Changing a minibinder against an ADF-H domain protein

The starting design was a 70-residue minibinder with two helices, lying against an ADF-H domain-containing protein from Cafeteria roenbergensis. All structures and outcomes here are predictions, with no measured affinities behind them.

Target sequence: MAATGMTCTANEEISAAWDALKKSTTKLAAIRFGIETTKVGMKTTAEFKLIDTMERDDSKTNEENWNAMLETLKEDEGCFIVFDMRFEHSGRQMYRPLLVSWCPDSLKVTDRMMIGSNKDQVKRDLTGIQKSLHAAEKDELTYEAAKTATV

Starting binder sequence: EEESREERRRRRRREEREREPRDLRELYRYIREEGEGEGEEDFLELFLFYMRHFVLYVEERRRERREKER

Backbone model:
Amino acid sequence: MAATGMTCTANEEISAAWDALKKSTTKLAAIRFGIETTKVGMKTTAEFKLIDTMERDDSKTNEENWNAMLETLKEDEGCFIVFDMRFEHSGRQMYRPLLVSWCPDSLKVTDRMMIGSNKDQVKRDLTGIQKSLHAAEKDELTYEAAKTATV
Amino acid sequence: EEESREERRRRRRREEREREPRDLRELYRYIREEGEGEGEEDFLELFLFYMRHFVLYVEERRRERREKER
């Protein structure tokens, strides 16, 4: 049972995207999803929703694809991103999904709480993911920071 | 002017962050202020909804602080 009662892979679009990104032959560079809070009658509910995906541009470096993803981040919208990190480390080619939680300080406290409270559950839901990076400002999301978090 | 408007938005965002509730009493007050015009029943439901997430959020913030101190 999820601690918040929310499970990101219960959303079929998110689950399918995660399955696709996990493959070594994946064409996805990133998956972006968020939490939508709505009122149904008098009851407030929240659920995970896929926002979009980004295909890898093979004419660009992994860093350039990372920077392209950063350009999509909005200062008034929090989200989770799974990015397919691919880089050379200690003479070896590494590839590993990195979970990024984007929680800018400009969000209302209640929106920041939703991102923060679900961070651990999202990591658990994405079976096989081992590394994560949390950021409130884009300067915390340099490609070097992402590589460090991935190692 | 666009820069002045952006500067006001940045200041407002900083003020919002600084008002972050630290306990349930402050959370109650924050939600009451954000929910102007809501009936008592709707407010209570909203508060209970966020209270669950607040507990987990505070635990995560404490964990992050410990990790930075390593």

The binder's second helix supplied most of the interface. Its Phe49 lay between target strand residues Thr37, Thr44, Thr45 and Ala46 and the helical Met114, while its Tyr50, His53, Phe54 and Tyr57 covered the target helix around Met113. Further along, binder Glu60, Arg63 and Glu64 formed salt bridges with target Lys119 and Asp120. The first helix reached target Asp105, Val109 and Arg112. All changes below were made in the binder.

With F49L+Y57R, computed binding went down from the start, and the binder could no longer be placed reliably. Leucine offered less surface than Phe49 to the target strands, and arginine brought a charge where Tyr57 had covered target Met113 and Gly116. Either could have weakened the packing.

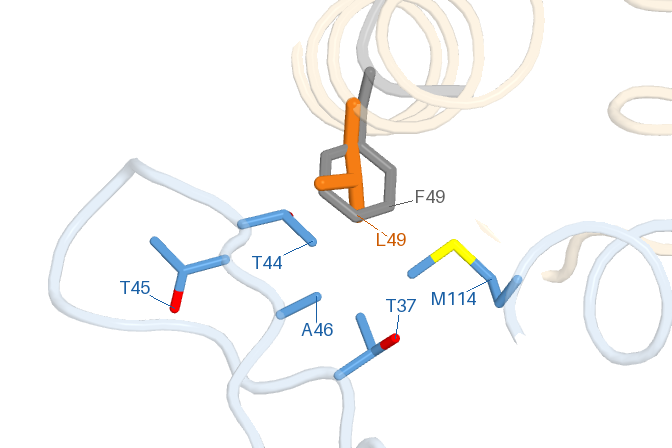
F49L is shown with the old side chain gray, the new one orange, and target Thr37, Thr44, Thr45, Ala46 and Met114 blue. Throughout, dashed lines are the polar contacts of just the one model drawn; the description keeps to bonds found in a majority of the models.

E41R+Y57E ranked lower than the start. Binder Glu41 had rested on target Met42, and its charge was reversed as the ring at 57 gave way to a carboxylate. No dependable pose emerged, but a charge of either sign may be a poor partner for target Met113.

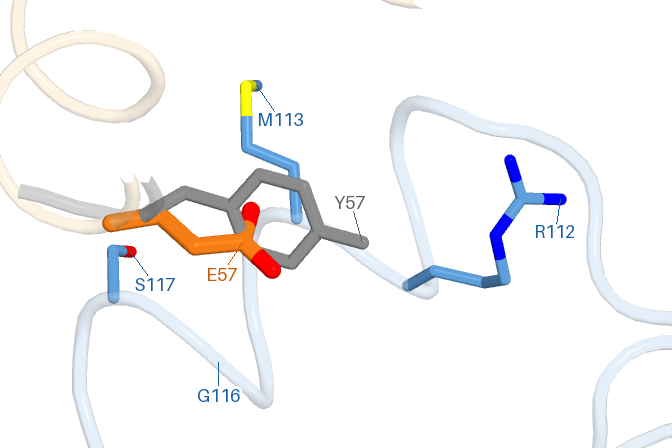
Y57E is shown beside target Arg112, Met113, Gly116 and Ser117.

R17K+E45F+F54W was inferior to the start by the score, and its placement was uncertain. Phenylalanine could not reproduce the side-chain hydrogen bonding of binder Glu45 with target Thr44. Lysine might have preserved the salt bridge to target Asp105, while tryptophan added bulk against target Met113. Their effects could not be separated.

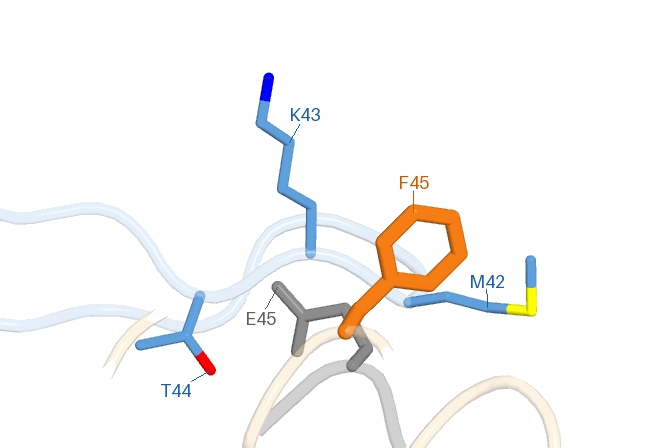
E45F is shown with target Met42, Lys43 and Thr44.

Y50H+F54W+Y57A ranked far worse than the start and left the binding mode unresolved. All three original rings had touched target Met113, with Tyr50 also reaching target Thr110 and Met114. Making one more polar, enlarging another and removing the third probably disrupted the fit around that methionine.

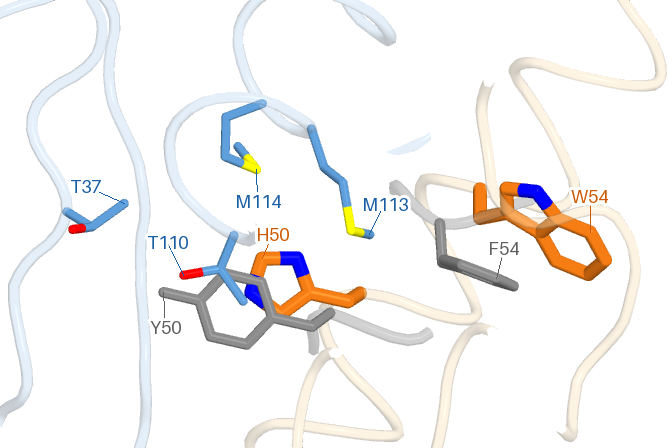
Y50H and F54W appear with target Thr37, Thr110, Met113 and Met114.

For R13D+Y30W+R52I, computed binding went down, with no convincing arrangement of the complex. Binder Tyr30 had donated a hydrogen bond to the backbone of target Val109, Arg52 had leaned on target Thr4, and Arg13 had grazed target Glu75 and Asp105. Repulsion between the new aspartate and those acids is one possible explanation, and the bulk of tryptophan another.

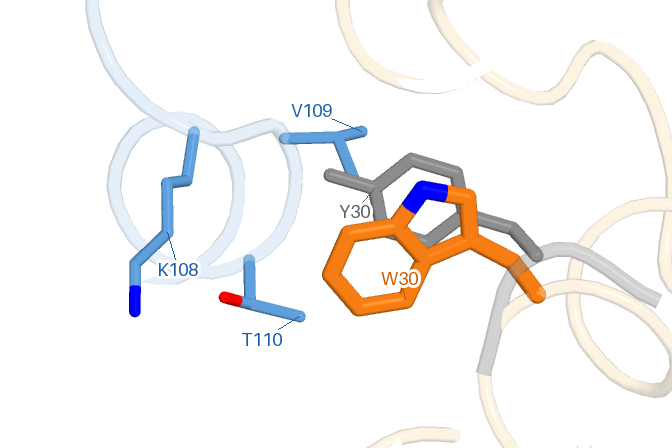
Y30W is shown near target Lys108, Val109 and Thr110.

E20L+Y57L ranked about level with the start, which remained the best design so far. Binder Leu57 covered target Met113, Gly116 and Ser117, suggesting that a ring was dispensable there. Leu20 gave up the salt bridge to target Arg112. The binder also shifted, loosening its hold on target Asp105 and Val109, while its Arg8 and Arg12 found possibly compensating salt bridges around target Glu140.

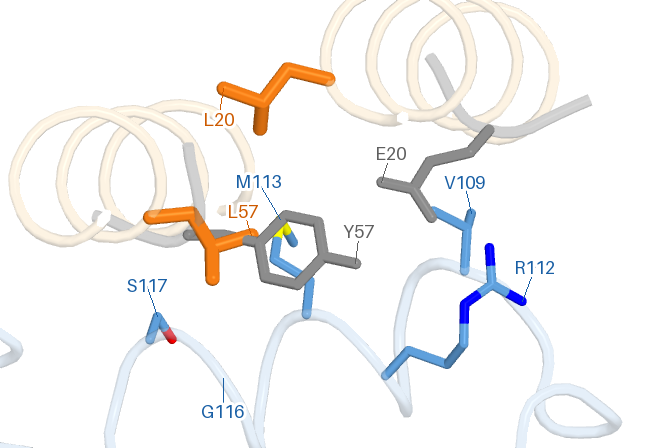
Y57L and E20L appear with target Val109, Arg112, Met113, Gly116 and Ser117.

The variant E16G+F49S ranked worse than the start and had no well-defined pose. Serine could hardly fill the space Phe49 had occupied between the target strands and Met114. Binder Glu16 had only brushed target Arg112, although glycine could also have destabilized the first helix.

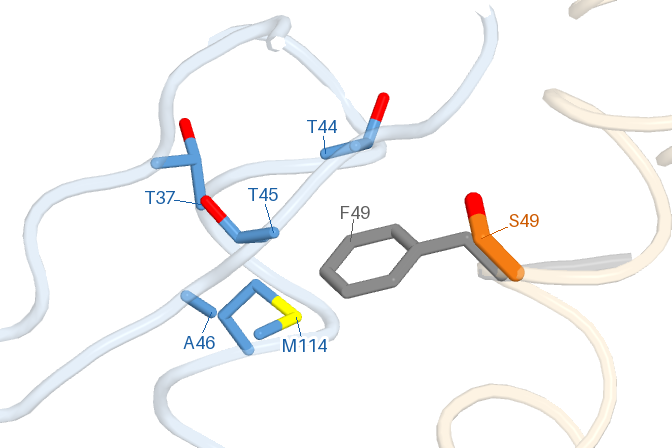
F49S is shown among target Thr37, Thr44, Thr45, Ala46 and Met114.

R13A+Y50E+E64V ranked lower than the start. Glutamate put a charge where Tyr50 had met target Met113 and Met114, and valine could not keep the salt bridge from binder position 64 to target Lys119. Burying an acid is a plausible penalty, but the modelled complex was too uncertain to confirm it.

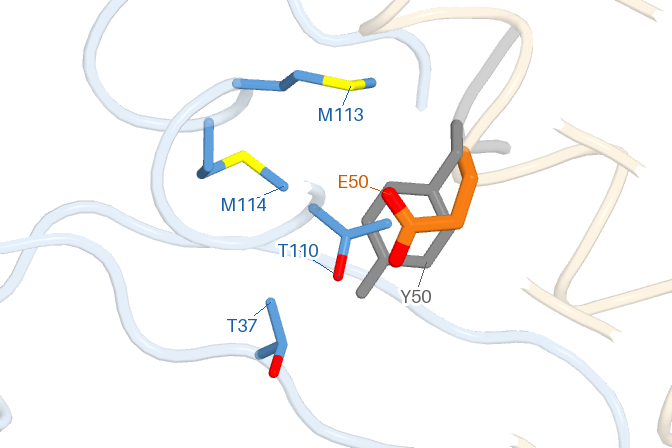
Y50E is shown with target Thr37, Thr110, Met113 and Met114.

With Y30H+E64Q, computed binding went up sharply, and this became the best design so far. The binder moved: His30 rested on target Thr110 without tyrosine's hydrogen bond to target Val109, and Gln64 exchanged the salt bridge to target Lys119 for packing and hydrogen bonding with target His134. Binder Asp23 and Glu26 engaged the target's Val109 and Arg112 patch as binder Arg17, Glu20 and Pro21 lost contacts. The gain may reflect this new seating, and neither change can be credited alone.

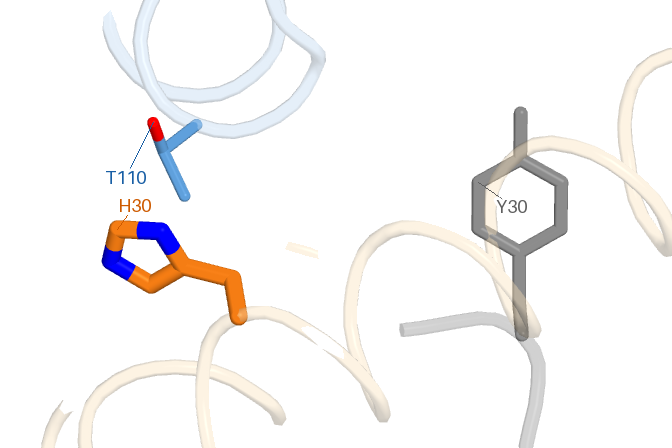
Y30H is shown beside target Thr110, with the old binder laid onto the new pose.

Built on that design, H53E+E60L+Q64R ranked far lower and could not be positioned with confidence. Binder His53 had nestled against target Thr4 and Met114 while hydrogen bonding to target Ser117, a setting that may suit a carboxylate poorly. Leucine removed the charge paired with target Lys119, and arginine replaced the amide bonded to target His134.

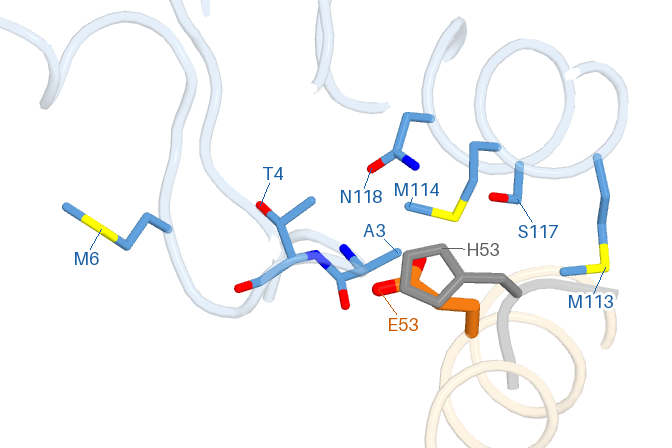
H53E appears among target residues including Thr4, Met113, Met114 and Ser117.

D42S+E60D left computed binding about unchanged and was not kept. Binder Asp60 retained the salt bridge to target Lys119, along with the nearby like charge of target Asp120, so a shorter acid seemed sufficient. Ser42 kept little of the old contact with target Met42.

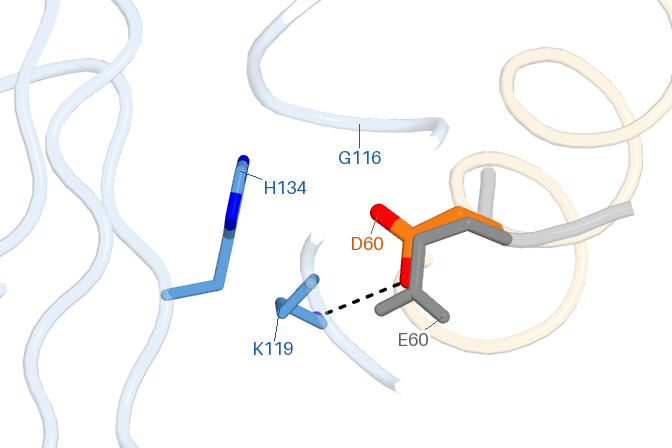
E60D is shown with target Gly116, Lys119 and His134.

D42H+L48R+F49W was superior by the score and was carried forward alongside Y30H+E64Q. Binder Trp49 kept phenylalanine's contacts with target Thr44, Thr45 and Met114 and also reached target Ala46. His42 lay against target Met42 as aspartate had, and binder position 48 made no lasting contact before or after. Fuller packing by the larger ring is a reasonable inference, though no variant isolated it.

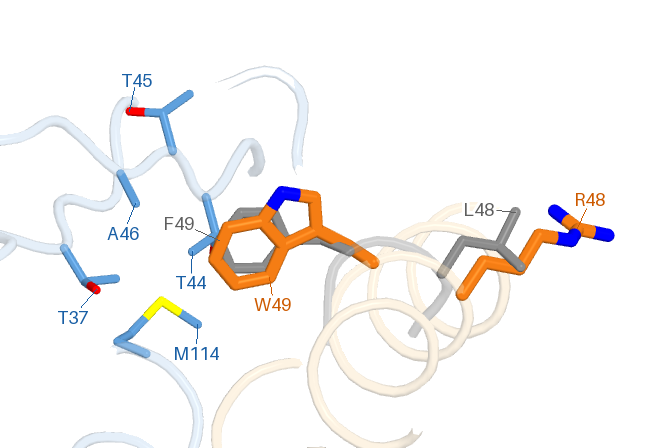
F49W and L48R appear with target Thr37, Thr44, Thr45, Ala46 and Met114.

R52H+R70Q ranked about the same as this new best design so far and was set aside. Histidine lost the hydrogen bond from binder Arg52 to the backbone of target Ala3, suggesting that the bond contributed little. The binder's terminal position 70 stayed out of the interface.

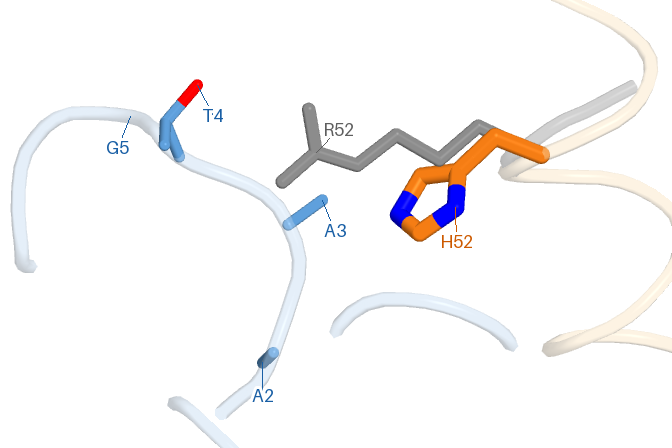
R52H is shown near target Ala2, Ala3, Thr4 and Gly5.

After Y50F+Y57R, computed binding went down steeply, leaving no trustworthy pose. Binder Tyr57 had by now been hydrogen bonding to target Arg112 as well as covering target Met113 and Gly116, so arginine may have combined poorer packing with charge repulsion. Removing the hydroxyl from binder Tyr50, beside target Thr110, could also have mattered.

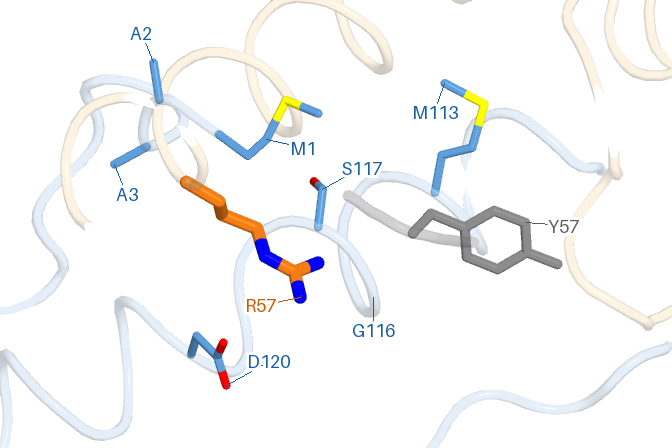
Y57R is laid onto the earlier design's pose, with target residues including Met113, Gly116, Ser117 and Asp120.

E1S+L44R+L56G was roughly equal by the score and was not adopted. Binder positions 1 and 44 had no persistent target partners. Glycine gave up most of Leu56's contact with target Ser117, and binder His53 moved its packing from target Thr4 and Ser117 to Ala3. This edge of the interface appeared tolerant.

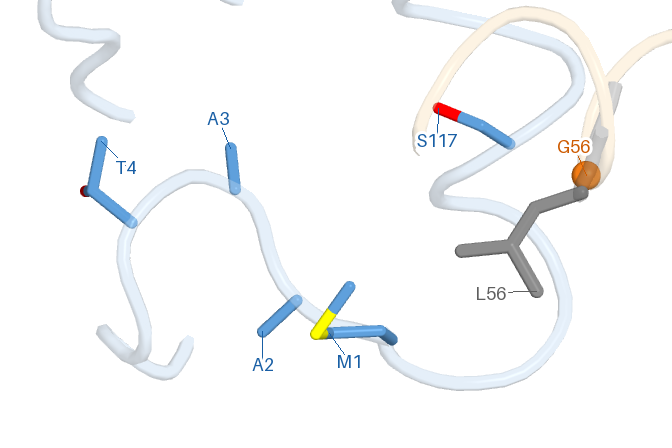
L56G is shown with target Met1, Ala2, Ala3, Thr4 and Ser117.

R9I+Y28L+R29E ranked level with the best design so far, which stayed in place. None of these positions consistently touched the target before or after. Binder Glu34 lost its packing and backbone hydrogen bond with target Lys39 at no evident cost.

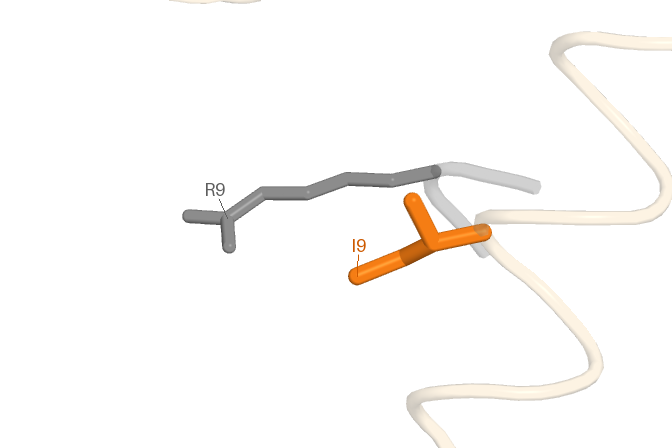
R9I is shown with the old binder laid onto the new pose and no target residue near enough to draw.

With E26Y+R63N, computed binding went down. Binder Tyr26 still touched target Val109 but lacked glutamate's hydrogen bond to that backbone and its salt bridge to target Arg112. At binder position 63, the shorter, neutral asparagine lost the salt bridge to target Asp120. Losing charge pairs at both ends of the target helix probably contributed.

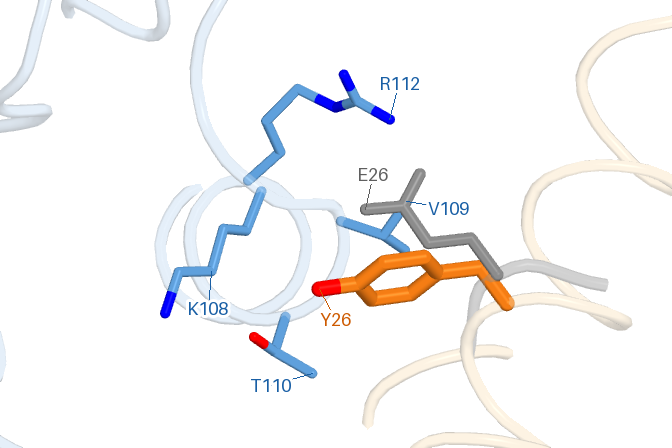
E26Y is shown beside target Lys108, Val109, Thr110 and Arg112.

E26D+Y57F+E60A ranked worse than the best design so far. Binder Asp26 kept its charge yet lost the bonds to target Arg112 and the Val109 backbone, presumably for lack of reach. Phe57 preserved the packing without the hydrogen bond to target Arg112, and Ala60 could not pair with target Lys119. Binder Arg61 also lost its salt bridge to target Asp105, so the cost may have been shared.

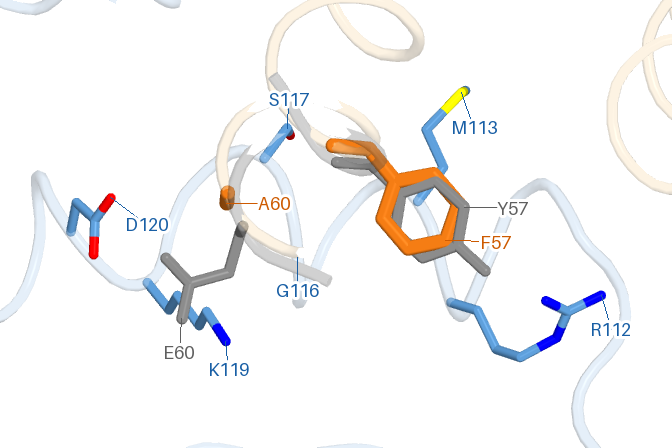
Y57F and E60A appear with target Arg112, Met113, Gly116, Ser117, Lys119 and Asp120.

The best design overall carried Y30H+D42H+L48R+F49W+E64Q. It ranked far higher than the start and had a confidently predicted interface.

Final binder sequence: EEESREERRRRRRREEREREPRDLRELYRHIREEGEGEGEEHFLELFRWYMRHFVLYVEERRRQRREKER

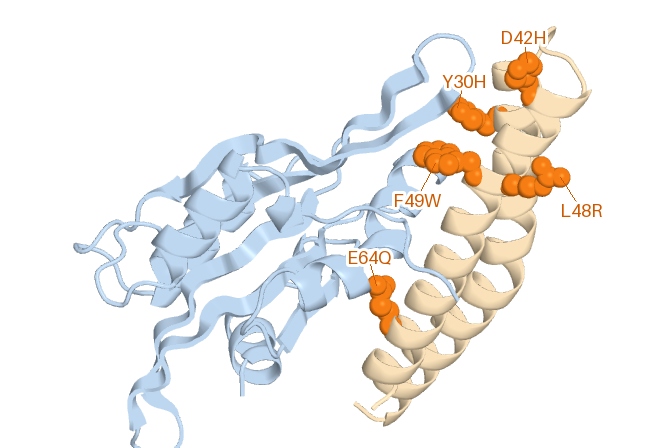
The final complex is shown with the target pale blue, the binder pale orange, and side chains that differ from the start as orange spheres.

The predictions favor a binder that covers target Met113, Met114 and the neighbouring strands with large, uncharged side chains. That means a broad aromatic at binder position 49, with Tyr50, His53 and Phe54 alongside, and tyrosine or possibly leucine at 57. Around this core they favor polar groups with enough reach: Glu26 for target Val109 and Arg112, an acid at 60 for target Lys119, and Arg63 for target Asp120. Binder His30 and Gln64, facing target Thr110 and His134, are favored as a pair. They argue against shrinking binder position 49, placing charges at 50, 53 or 57, and stripping the salt bridges along the target helix, although each of these lessons rests on changes made in combination.